The target is the lysozyme inhibitor LprI N-terminal domain-containing protein from Betaproteobacteria; the sequence used here may be one domain of it. The binder is a nanobody, a single antibody domain that grips with three loops, CDR1, CDR2 and CDR3. Both chains are numbered sequentially from their first residue.

Target sequence: MSAEFEYIAVDLDNDQKKLILKLASLWVRDEVTQADLNNNRKKWIRFRKYALSEVAGELAYYLNRSKNAYQSAYLDELIEHLEAYL

Starting design: EVQLVESGGGLVRAGGSLRLSCAASLRSSDLVIVAMGWFRQDPGKEREFVAAINWYRGRTSYPDSVKGRFTISKDNARNAVYLQMNNLKPEDTAVYYCAVNLLDLDSITFNWYWGQGTQVTVSS

The two are predicted to dock like this:
């Protein structure tokens, strides 16, 4: 398998999938990633490495603008989870 | 919109224990729970923070007044949160409110929503 088509499988629940589709839509346009994110029965979501990195960055944008400690903690924990795969 | 259903309040002697429960019913698939918690209020006073749990990794927070005596836990499958209250004191007497912080994916807003409250009374 060439590096150009390699995917990282990331464990996400359905709420996290919806959040990523809404907040980081530009970075998850890959056909495989989109199909996985929109499949409620799929727990392991395939991302290209660059896309996963950009999703984490987009969530960090929202984290940096958050005025709510609980929102900040949720986003920070999700970002840490995504970054563990990079 | 969300509906919160609290239970488990009541009358207990000082030193006793109670377990509060709260379940959240989300009316839209565009709502995401980011945290749940408990606040309490005496008549004529402002609401006091009691406990919170972050919905993803379950990190908890407590004020010093209840730390070591109260434990918050969650059940993600049931959208439920629980408050175990041990070594209760008369000053713990209050109405206890379940609260949920929700992300609305349509407007990208985060708001707290409150239950109706359940009375906890601790007698000397």
């Amino acid at each position: 398998m060439s590096a150009e088509f390699e995917y990282i499988a990331v464990d996400l629940d359905n709420d996290q999938k919806k959040l990523i589709l809404k907040l980081a839509s530009l970075w998850v346009r890959d056909e495989v990633t989109q199909a996985d994110l929109n499949n409620n029965r799929k727990k392991w979501i395939r991302f290209r490495k660059y896309a996963l990195s950009e999703v984490a960055g987009e969530l960090a944008y929202y984290l940096n603008r958050s005025k709510n400690a609980y929102q900040s903690a949720y986003l920070d924990e999700l970002i840490e989870h995504l970054e563990a795969y990079l | 919109e969300v509906q919160l259903v609290e239970s488990g309040g009541g009358l207990v002697r000082a030193g006793g224990s109670l377990r509060l429960s709260c379940a959240a019913s989300l009316r839209s698939s565009d709502l995401v729970i980011v945290a749940m918690g408990w606040f309490r209020q005496d008549p004529g006073k402002e609401r006091e923070f009691v406990a919170a749990i972050n919905w993803y990794r379950g990190r908890t927070s407590y004020p010093d007044s209840v730390k070591g005596r109260f434990t918050i836990s969650k059940d993600n499958a049931r959208n439920a949160v629980y408050l175990q209250m041990n070594n209760l004191k008369p000053e713990d007497t209050a109405v206890y409110y379940c609260a949920v912080n929700l992300l609305d994916l349509d407007s990208i807003t985060f708001n707290w929503y409150w239950g109706q409250g359940t009375q906890v009374t601790v007698s000397s």

Structures and outcomes alike are computed from modelled complexes of target and binder; nothing here is measured.

In the model, the starting design sits on a mostly helical face of the target. Its CDR2 carries the busiest residue, Y56, which packs against the target's Q16, Y74, E77, L78 and H81 and hydrogen-bonds to H81. Beside it, binder R57 and R59 both engage the target's acidic E77, R59 through a salt bridge. CDR1 lays small residues, V34 and A35, against target tyrosines Y74 and Y70, while the backbone of S29 hydrogen-bonds to K18. CDR3 adds greasy and aromatic contacts: L103 on L19, L105 on K18 and K22, I108 on K22, L23 and Y62, F110 on Q71, and W112 on Y70.

Each candidate below makes one swap in the parent, the best design so far. Try guessing each result before reading on.

## G58S, in CDR2

What does a small polar side chain do at G58, a glycine between two arginines that face the target? G58 itself makes no steady contact with the target.

The candidate underperforms the parent in silico, so the glycine stays. The placement of S58 is too uncertain to read any contact from it. Glycine gives a loop more freedom than serine does, and the loop may need that freedom here, though the contacts do not show it.

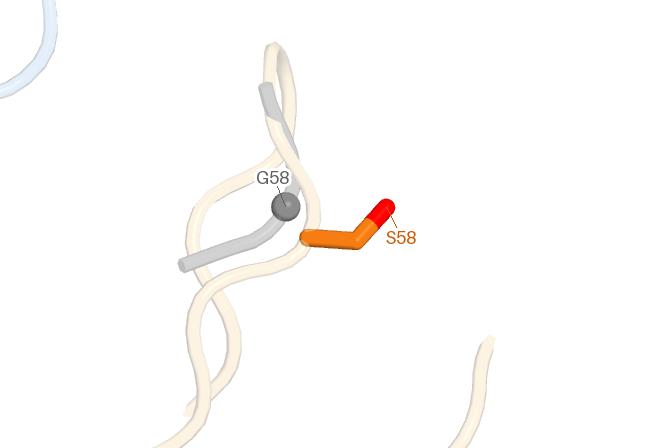
Close-up of G58S, old side chain gray and new one orange; target residues would be blue, but none is close enough to be drawn. Throughout, dashed lines are the polar contacts of just the one model drawn; the text goes by what most predictions agree on, which may be fewer bonds.

## F110W, in CDR3

Does a larger aromatic ring suit position 110? In the parent, the binder's F110 packs on the target's Q71.

Yes: this candidate outperforms the parent in silico and becomes the new parent. W110 packs on the same Q71. Tryptophan offers more surface than phenylalanine, which probably helps, although the list of contacts at this position is unchanged.

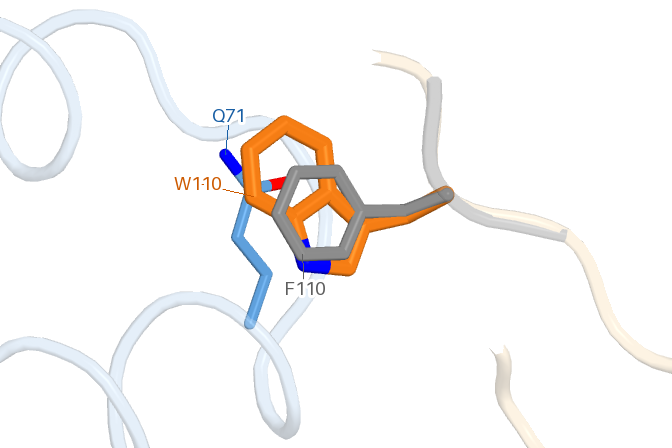
Close-up of F110W beside target residue Q71.

## Y56I, in CDR2

Can a purely greasy side chain stand in for Y56? The tyrosine packs on five target residues, Q16, Y74, E77, L78 and H81, and also hydrogen-bonds to H81.

It cannot, by this prediction. The candidate underperforms by a wide margin in silico, and the parent is kept. The model no longer places residue 56 with confidence. Isoleucine has neither the ring nor the hydroxyl, so it likely cannot replace tyrosine's mix of packing and polar contact.

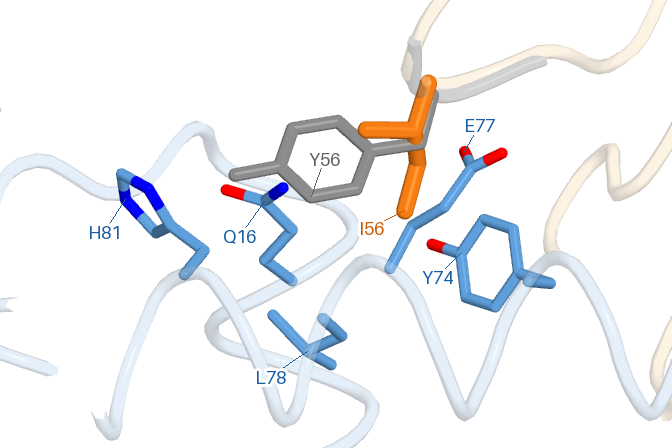
Close-up of Y56I with target residues Q16, Y74, E77, L78 and H81.

## W112R, in CDR3

What if the tryptophan at 112, which packs on the target's Y70, gives way to a long, positively charged arginine?

In silico, the candidate falls far short of the parent, which remains in place. R112 has no dependable position in the model. A flat aromatic surface against a tyrosine has been traded for a charge, and that probably costs more than any new reach can repay.

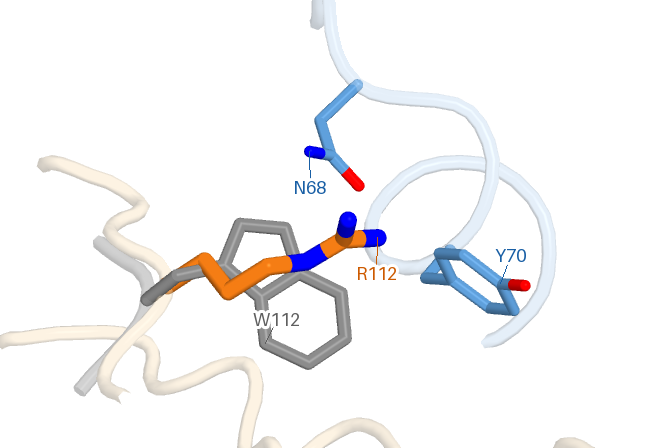
Close-up of W112R with target residues N68 and Y70.

## D30G, in CDR1

How much can D30 matter when it makes no steady contact with the target? This swap removes its side chain altogether.

The candidate underperforms heavily in silico, and D30 stays in the parent. G30 makes no steady contact either, and elsewhere binder I108 even gains packing on the target's K22. The contacts therefore don't account for the loss. One possibility is that glycine leaves this loop too flexible.

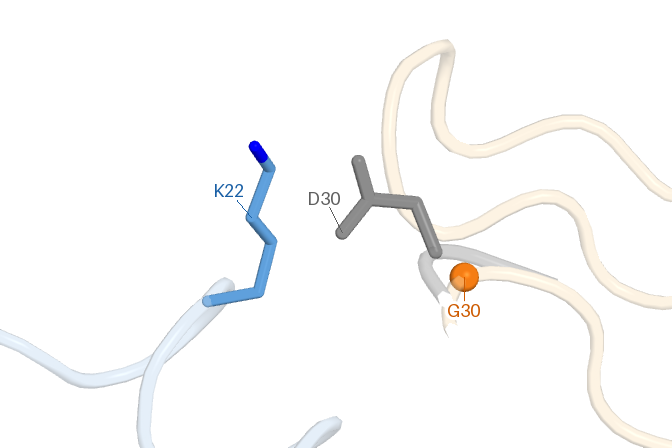
Close-up of D30G, with target residue K22 nearby.

## V34F, in CDR1

Would a big ring at position 34 make more of the neighbouring aromatics? In the current parent, V34 packs on two target tyrosines, Y70 and Y74.

The answer is a large loss: the candidate underperforms far below the parent in silico, and V34 is retained. The model gives F34 no settled place. Phenylalanine is much bulkier than valine, and the likeliest reading is that there is no room for it.

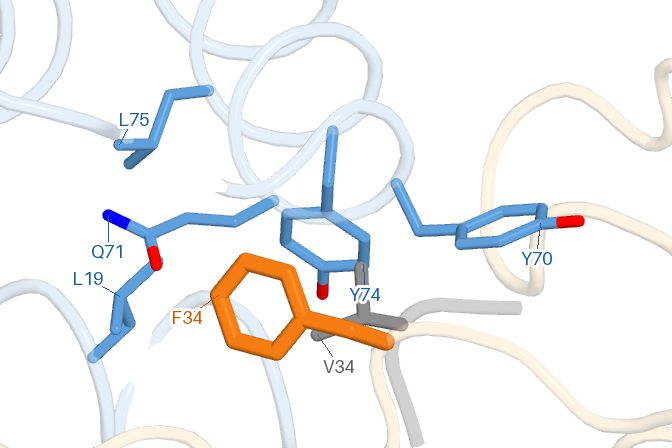
Close-up of V34F with target residues L19, Y70, Q71, Y74 and L75.

## R59E, in CDR2

What happens when the charge at position 59 is reversed? The binder's R59 forms a salt bridge with the target's E77.

This candidate underperforms by a wide margin in silico, leaving the parent unchanged. E59 can't be placed with confidence. Glutamate brings a negative charge towards an acidic residue, so attraction has probably turned into repulsion.

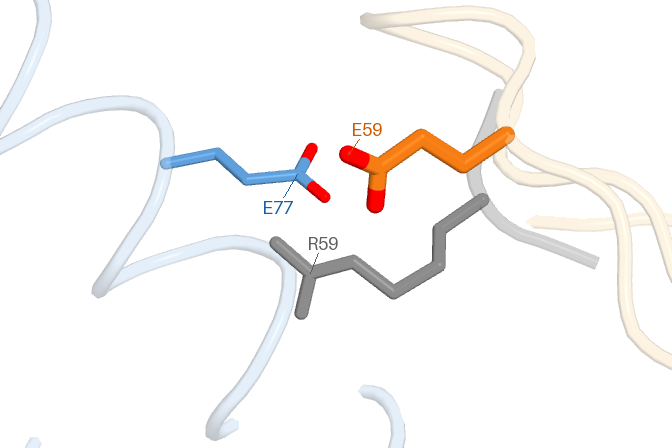
Close-up of R59E with target residue E77.

## D30Y, in CDR1

Position 30 again, but now with a large aromatic side chain. Can Y30 find something to hold where D30 has no steady contact?

It finds nothing lasting, and the candidate performs on a par with the parent in silico. A tie earns no replacement, so D30 stays. Y30, too, lacks a steady contact with the target. Since tyrosine also removes the aspartate's negative charge, that charge does not seem essential.

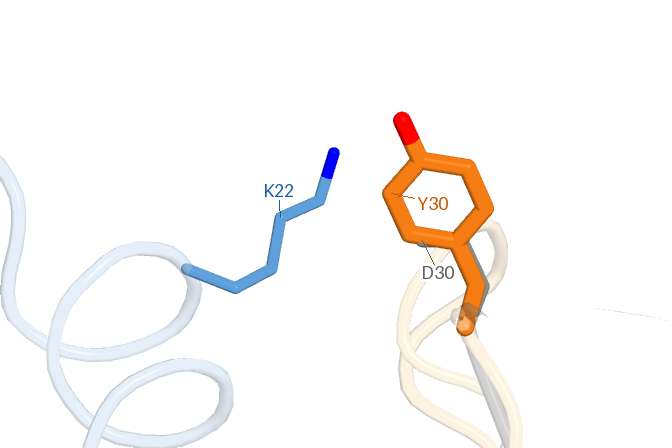
Close-up of D30Y, with target residue K22 nearby.

## R57K, in CDR2

Does it matter which positively charged residue sits at 57? R57 packs on the target's E77, hydrogen-bonds to it through its backbone, and hydrogen-bonds to H81 as well.

It does: the candidate outperforms the parent in silico, and K57 is carried forward. The lysine keeps both the packing and the backbone hydrogen bond to E77 but gives up the bond to H81. The contacts alone don't explain why fewer of them should score better. What is clear is that a positive charge remains beside an acidic residue.

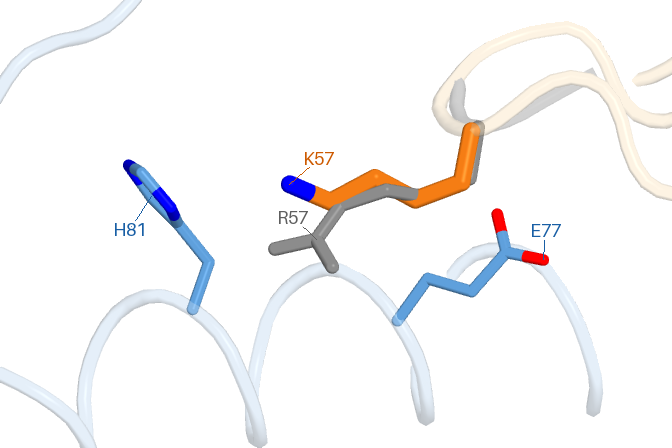
Close-up of R57K with target residues E77 and H81.

## R59N, in CDR2

Would a neutral polar residue be enough at 59, where the parent's R59 makes its salt bridge with the target's E77?

Apparently not. In silico the candidate underperforms by a wide margin, and the arginine remains. N59 has no reliable position in the model. Asparagine is shorter than arginine and uncharged, so it can't form a salt bridge with E77, which is the probable reason for the drop.

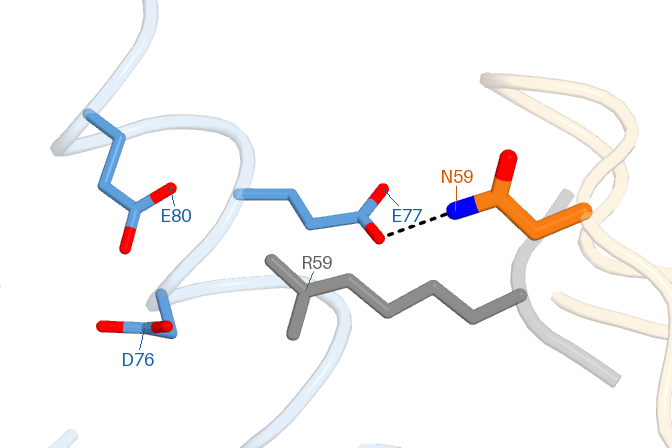
Close-up of R59N with target residues D76, E77 and E80.

## A35F, in CDR1

A35 is a tiny residue packed on the target's Y70. Is there something to gain by filling that spot with a phenyl ring?

The prediction says no, emphatically: the candidate underperforms the parent by a large margin in silico, and A35 stays. F35 is not confidently placed. Alanine fits where little space is available, and a ring this much larger probably pushes against its surroundings.

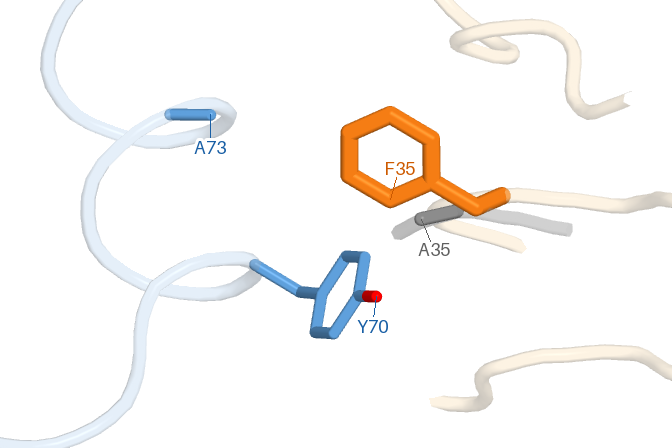
Close-up of A35F with target residues Y70 and A73.

## Y56T, in CDR2

Threonine keeps a hydroxyl but drops the ring. Is that enough at 56, where Y56 packs on the target's Q16, Y74, E77, L78 and H81 and hydrogen-bonds to H81?

The candidate underperforms severely in silico, so the parent keeps its tyrosine. T56 makes a hydrogen bond to E77, but the broad packing is gone. Two neighbours lose their hold on E77 as well: K57 its backbone hydrogen bond, and R59 its salt bridge. The missing ring is the likely cause, since a hydroxyl alone does not make up for it.

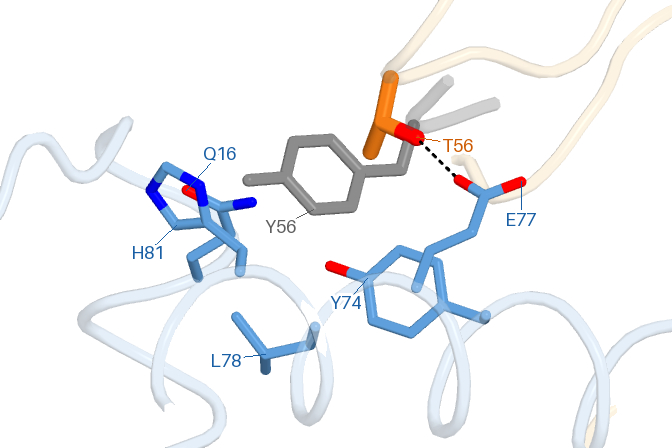
Close-up of Y56T with target residues Q16, Y74, E77, L78 and H81.

## N101Y, in CDR3

Can an idle position be put to work? N101 makes no steady contact with the target, and this swap gives it an aromatic ring with a hydroxyl.

The candidate outperforms the parent in silico, and Y101 joins the design. It packs on the target's N68, Y70 and Q71 and hydrogen-bonds to N68. The salt bridge between binder R59 and E77 drops out of the model, yet the balance is still favourable. Tyrosine can pack and hydrogen-bond at once, which probably suits this mix of polar and aromatic neighbours.

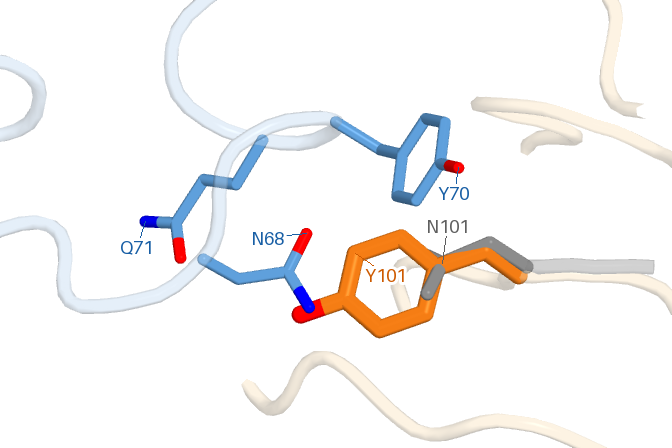
Close-up of N101Y with target residues N68, Y70 and Q71.

## Y101R, in CDR3

Does position 101 need tyrosine, or would any long side chain do? Arginine now replaces Y101, which packs on N68, Y70 and Q71 and hydrogen-bonds to N68.

In silico the candidate underperforms by a wide margin, and the parent holds. No trustworthy contacts can be read for R101. Arginine is long and polar but lacks an aromatic ring, and it is probably the ring's packing that is missed.

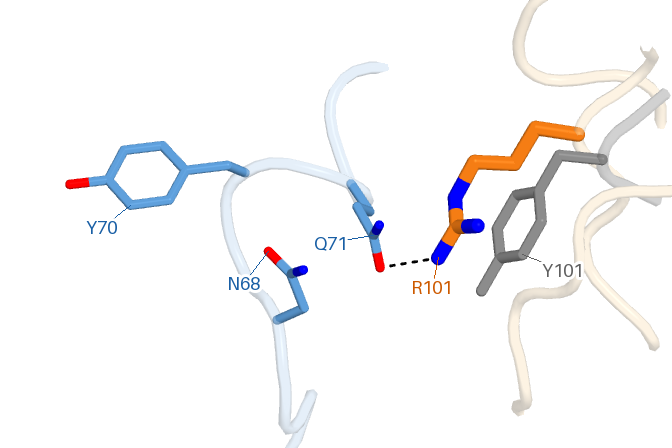
Close-up of Y101R with target residues N68, Y70 and Q71.

## L105M, in CDR3

How exacting is the greasy contact at 105? In the current parent, L105 packs on the target's K18, L19 and K22, and methionine is a similar size but more flexible.

Very exacting, it seems: the candidate underperforms far below the parent in silico, and L105 remains. M105 still packs on K18 and L19 but loses K22, and binder L103 lets go of L19. New contacts appear, a hydrogen bond from Y56 to Q16 and packing of W110 on Y74, without rescuing the result. Methionine's floppier chain may hold this patch less firmly.

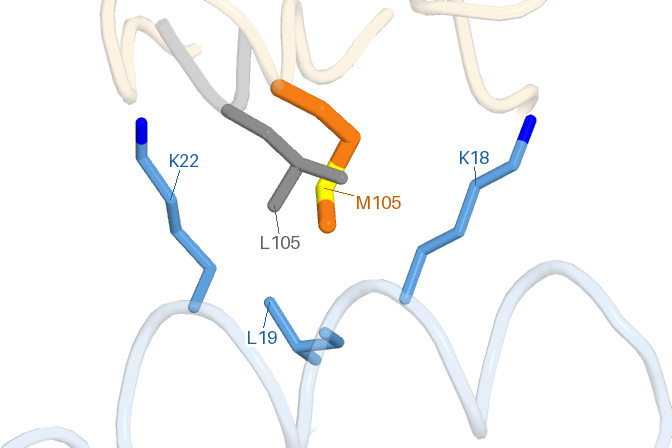
Close-up of L105M with target residues K18, L19 and K22.

## K57R, in CDR2

With Y101 now in the design, does arginine deserve a second look at 57? K57 packs on the target's E77 and hydrogen-bonds to it through its backbone.

The candidate underperforms by a wide margin in silico, so the lysine stays. R57 still packs on E77 but loses the backbone hydrogen bond. Y56 also loses its contacts with L78 and H81, while W110 gains packing on Y74 and L75. Charge is the same in both residues, so arginine's larger head group may be what disturbs the neighbouring tyrosine.

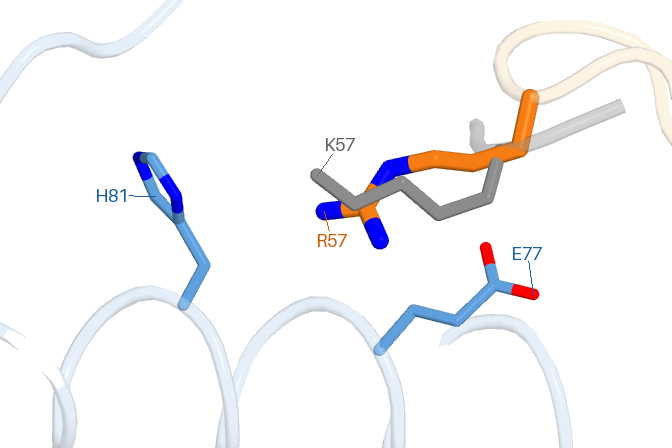
Close-up of K57R with target residues E77 and H81.

## I33L, in CDR1

Is a swap between two greasy residues of equal size harmless at 33, where I33 makes only marginal contact with the target's Y74?

Not quite: the candidate underperforms the parent in silico, and I33 is kept. L33 grazes D15 as well as Y74. Further off, W110 gains packing on L75 while L105 loses L19. The two side chains differ only in shape, so a small shift in how the loops sit is plausible, but the contacts don't settle it.

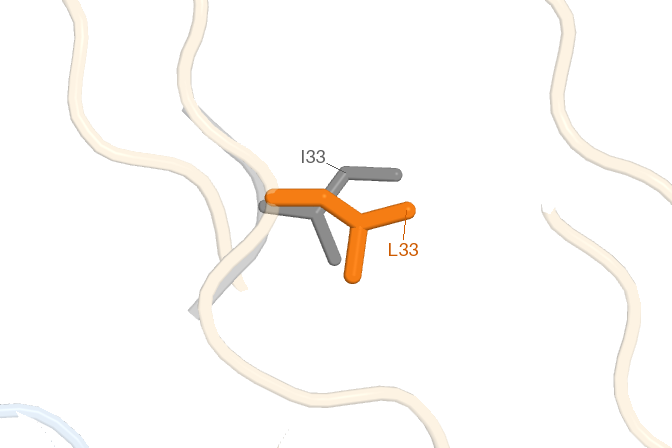
Close-up of I33L; no target residue is close enough to be drawn.

## L105I, in CDR3

If methionine is a flexible stand-in for L105, isoleucine is a stiffer one. How does it manage against the target's K18, L19 and K22?

This candidate also underperforms in silico, and the parent keeps L105. I105 packs on K18 and K22 but misses L19. A hydrogen bond from Y56 to Q16 and one from the backbone of D106 to K22 are both new, yet they don't compensate. Isoleucine is as greasy as leucine, so the difference probably lies in its branched shape.

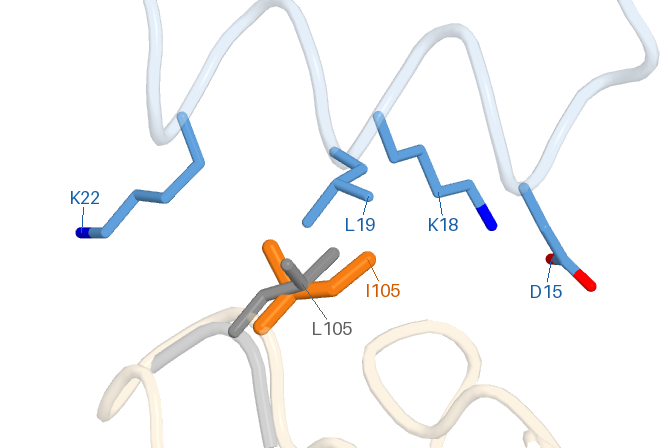
Close-up of L105I with target residues D15, K18, L19 and K22.

## Y101I, in CDR3

Is greasy bulk enough at 101, without a ring or a hydroxyl? The parent's Y101 packs on N68, Y70 and Q71 and hydrogen-bonds to N68.

The candidate underperforms by a wide margin in silico, and Y101 stays. I101 packs only on Y70, and binder V34 loses its own contact with that tyrosine. The R59 salt bridge with E77 returns, but does not offset the loss. Isoleucine can't make tyrosine's side-chain hydrogen bond and has no ring to spread over these neighbours.

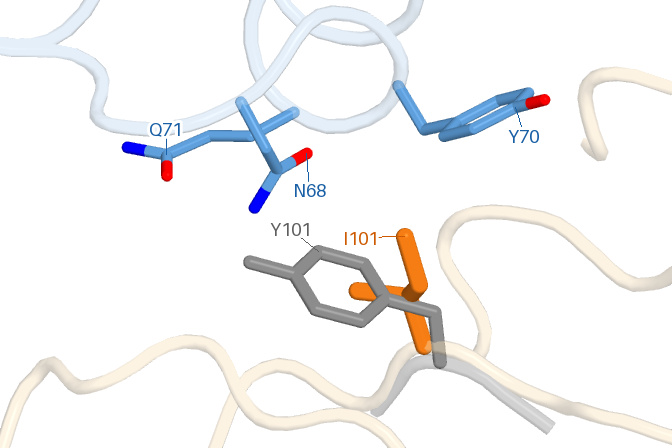
Close-up of Y101I with target residues N68, Y70 and Q71.

## What this target wants from a binder

The best design is the parent that stands after Y101I. It carries three swaps, F110W, R57K and N101Y, and outperforms the starting design by a wide margin in silico.

Final design: EVQLVESGGGLVRAGGSLRLSCAASLRSSDLVIVAMGWFRQDPGKEREFVAAINWYKGRTSYPDSVKGRFTISKDNARNAVYLQMNNLKPEDTAVYYCAVYLLDLDSITWNWYWGQGTQVTVSS

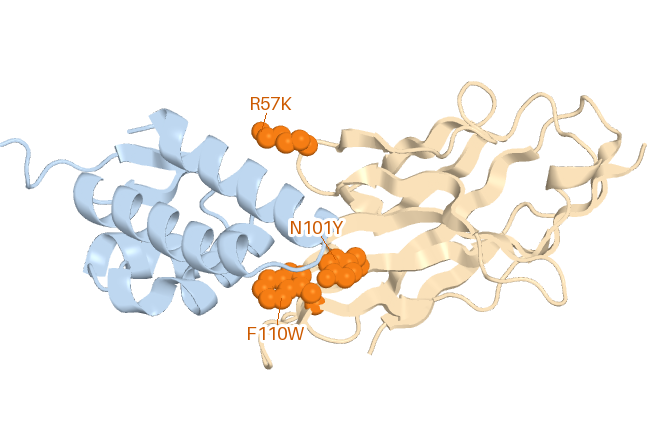
The whole final complex, target pale blue and binder pale orange, with the side chains that differ from the start shown as orange spheres.

The predictions favor aromatic residues at four binder positions. Y56 anchors CDR2 among Q16, Y74, E77, L78 and H81, and neither a greasy nor a small hydroxyl-bearing replacement holds up. Y101 does similar double duty at N68, Y70 and Q71, where a charge or plain greasy bulk falls well short. W110 on Q71 improves on phenylalanine, and W112 on Y70 should not become arginine.

Near the target's acidic E77, they favor positive charge. Lysine beats arginine at 57 in both settings tried. At 59, keep arginine: the neutral and the negative replacements both fail badly in prediction. Its salt bridge is less certain as the reason, because the final model does without it.

Against the target's tyrosines, V34 and A35 should stay small, as a phenyl ring at either is heavily penalized. L105 should stay leucine, since even close greasy relatives lose part of its contact with K18, L19 and K22.

Finally, positions without firm contacts still deserve care. Serine at 58, glycine at 30 and leucine at 33 all lower the prediction, while tyrosine at 30 changes little. Such residues may shape the loops, but the contacts can't confirm it. An idle position can also be an opening, as N101Y shows, when the new side chain finds real partners on the target.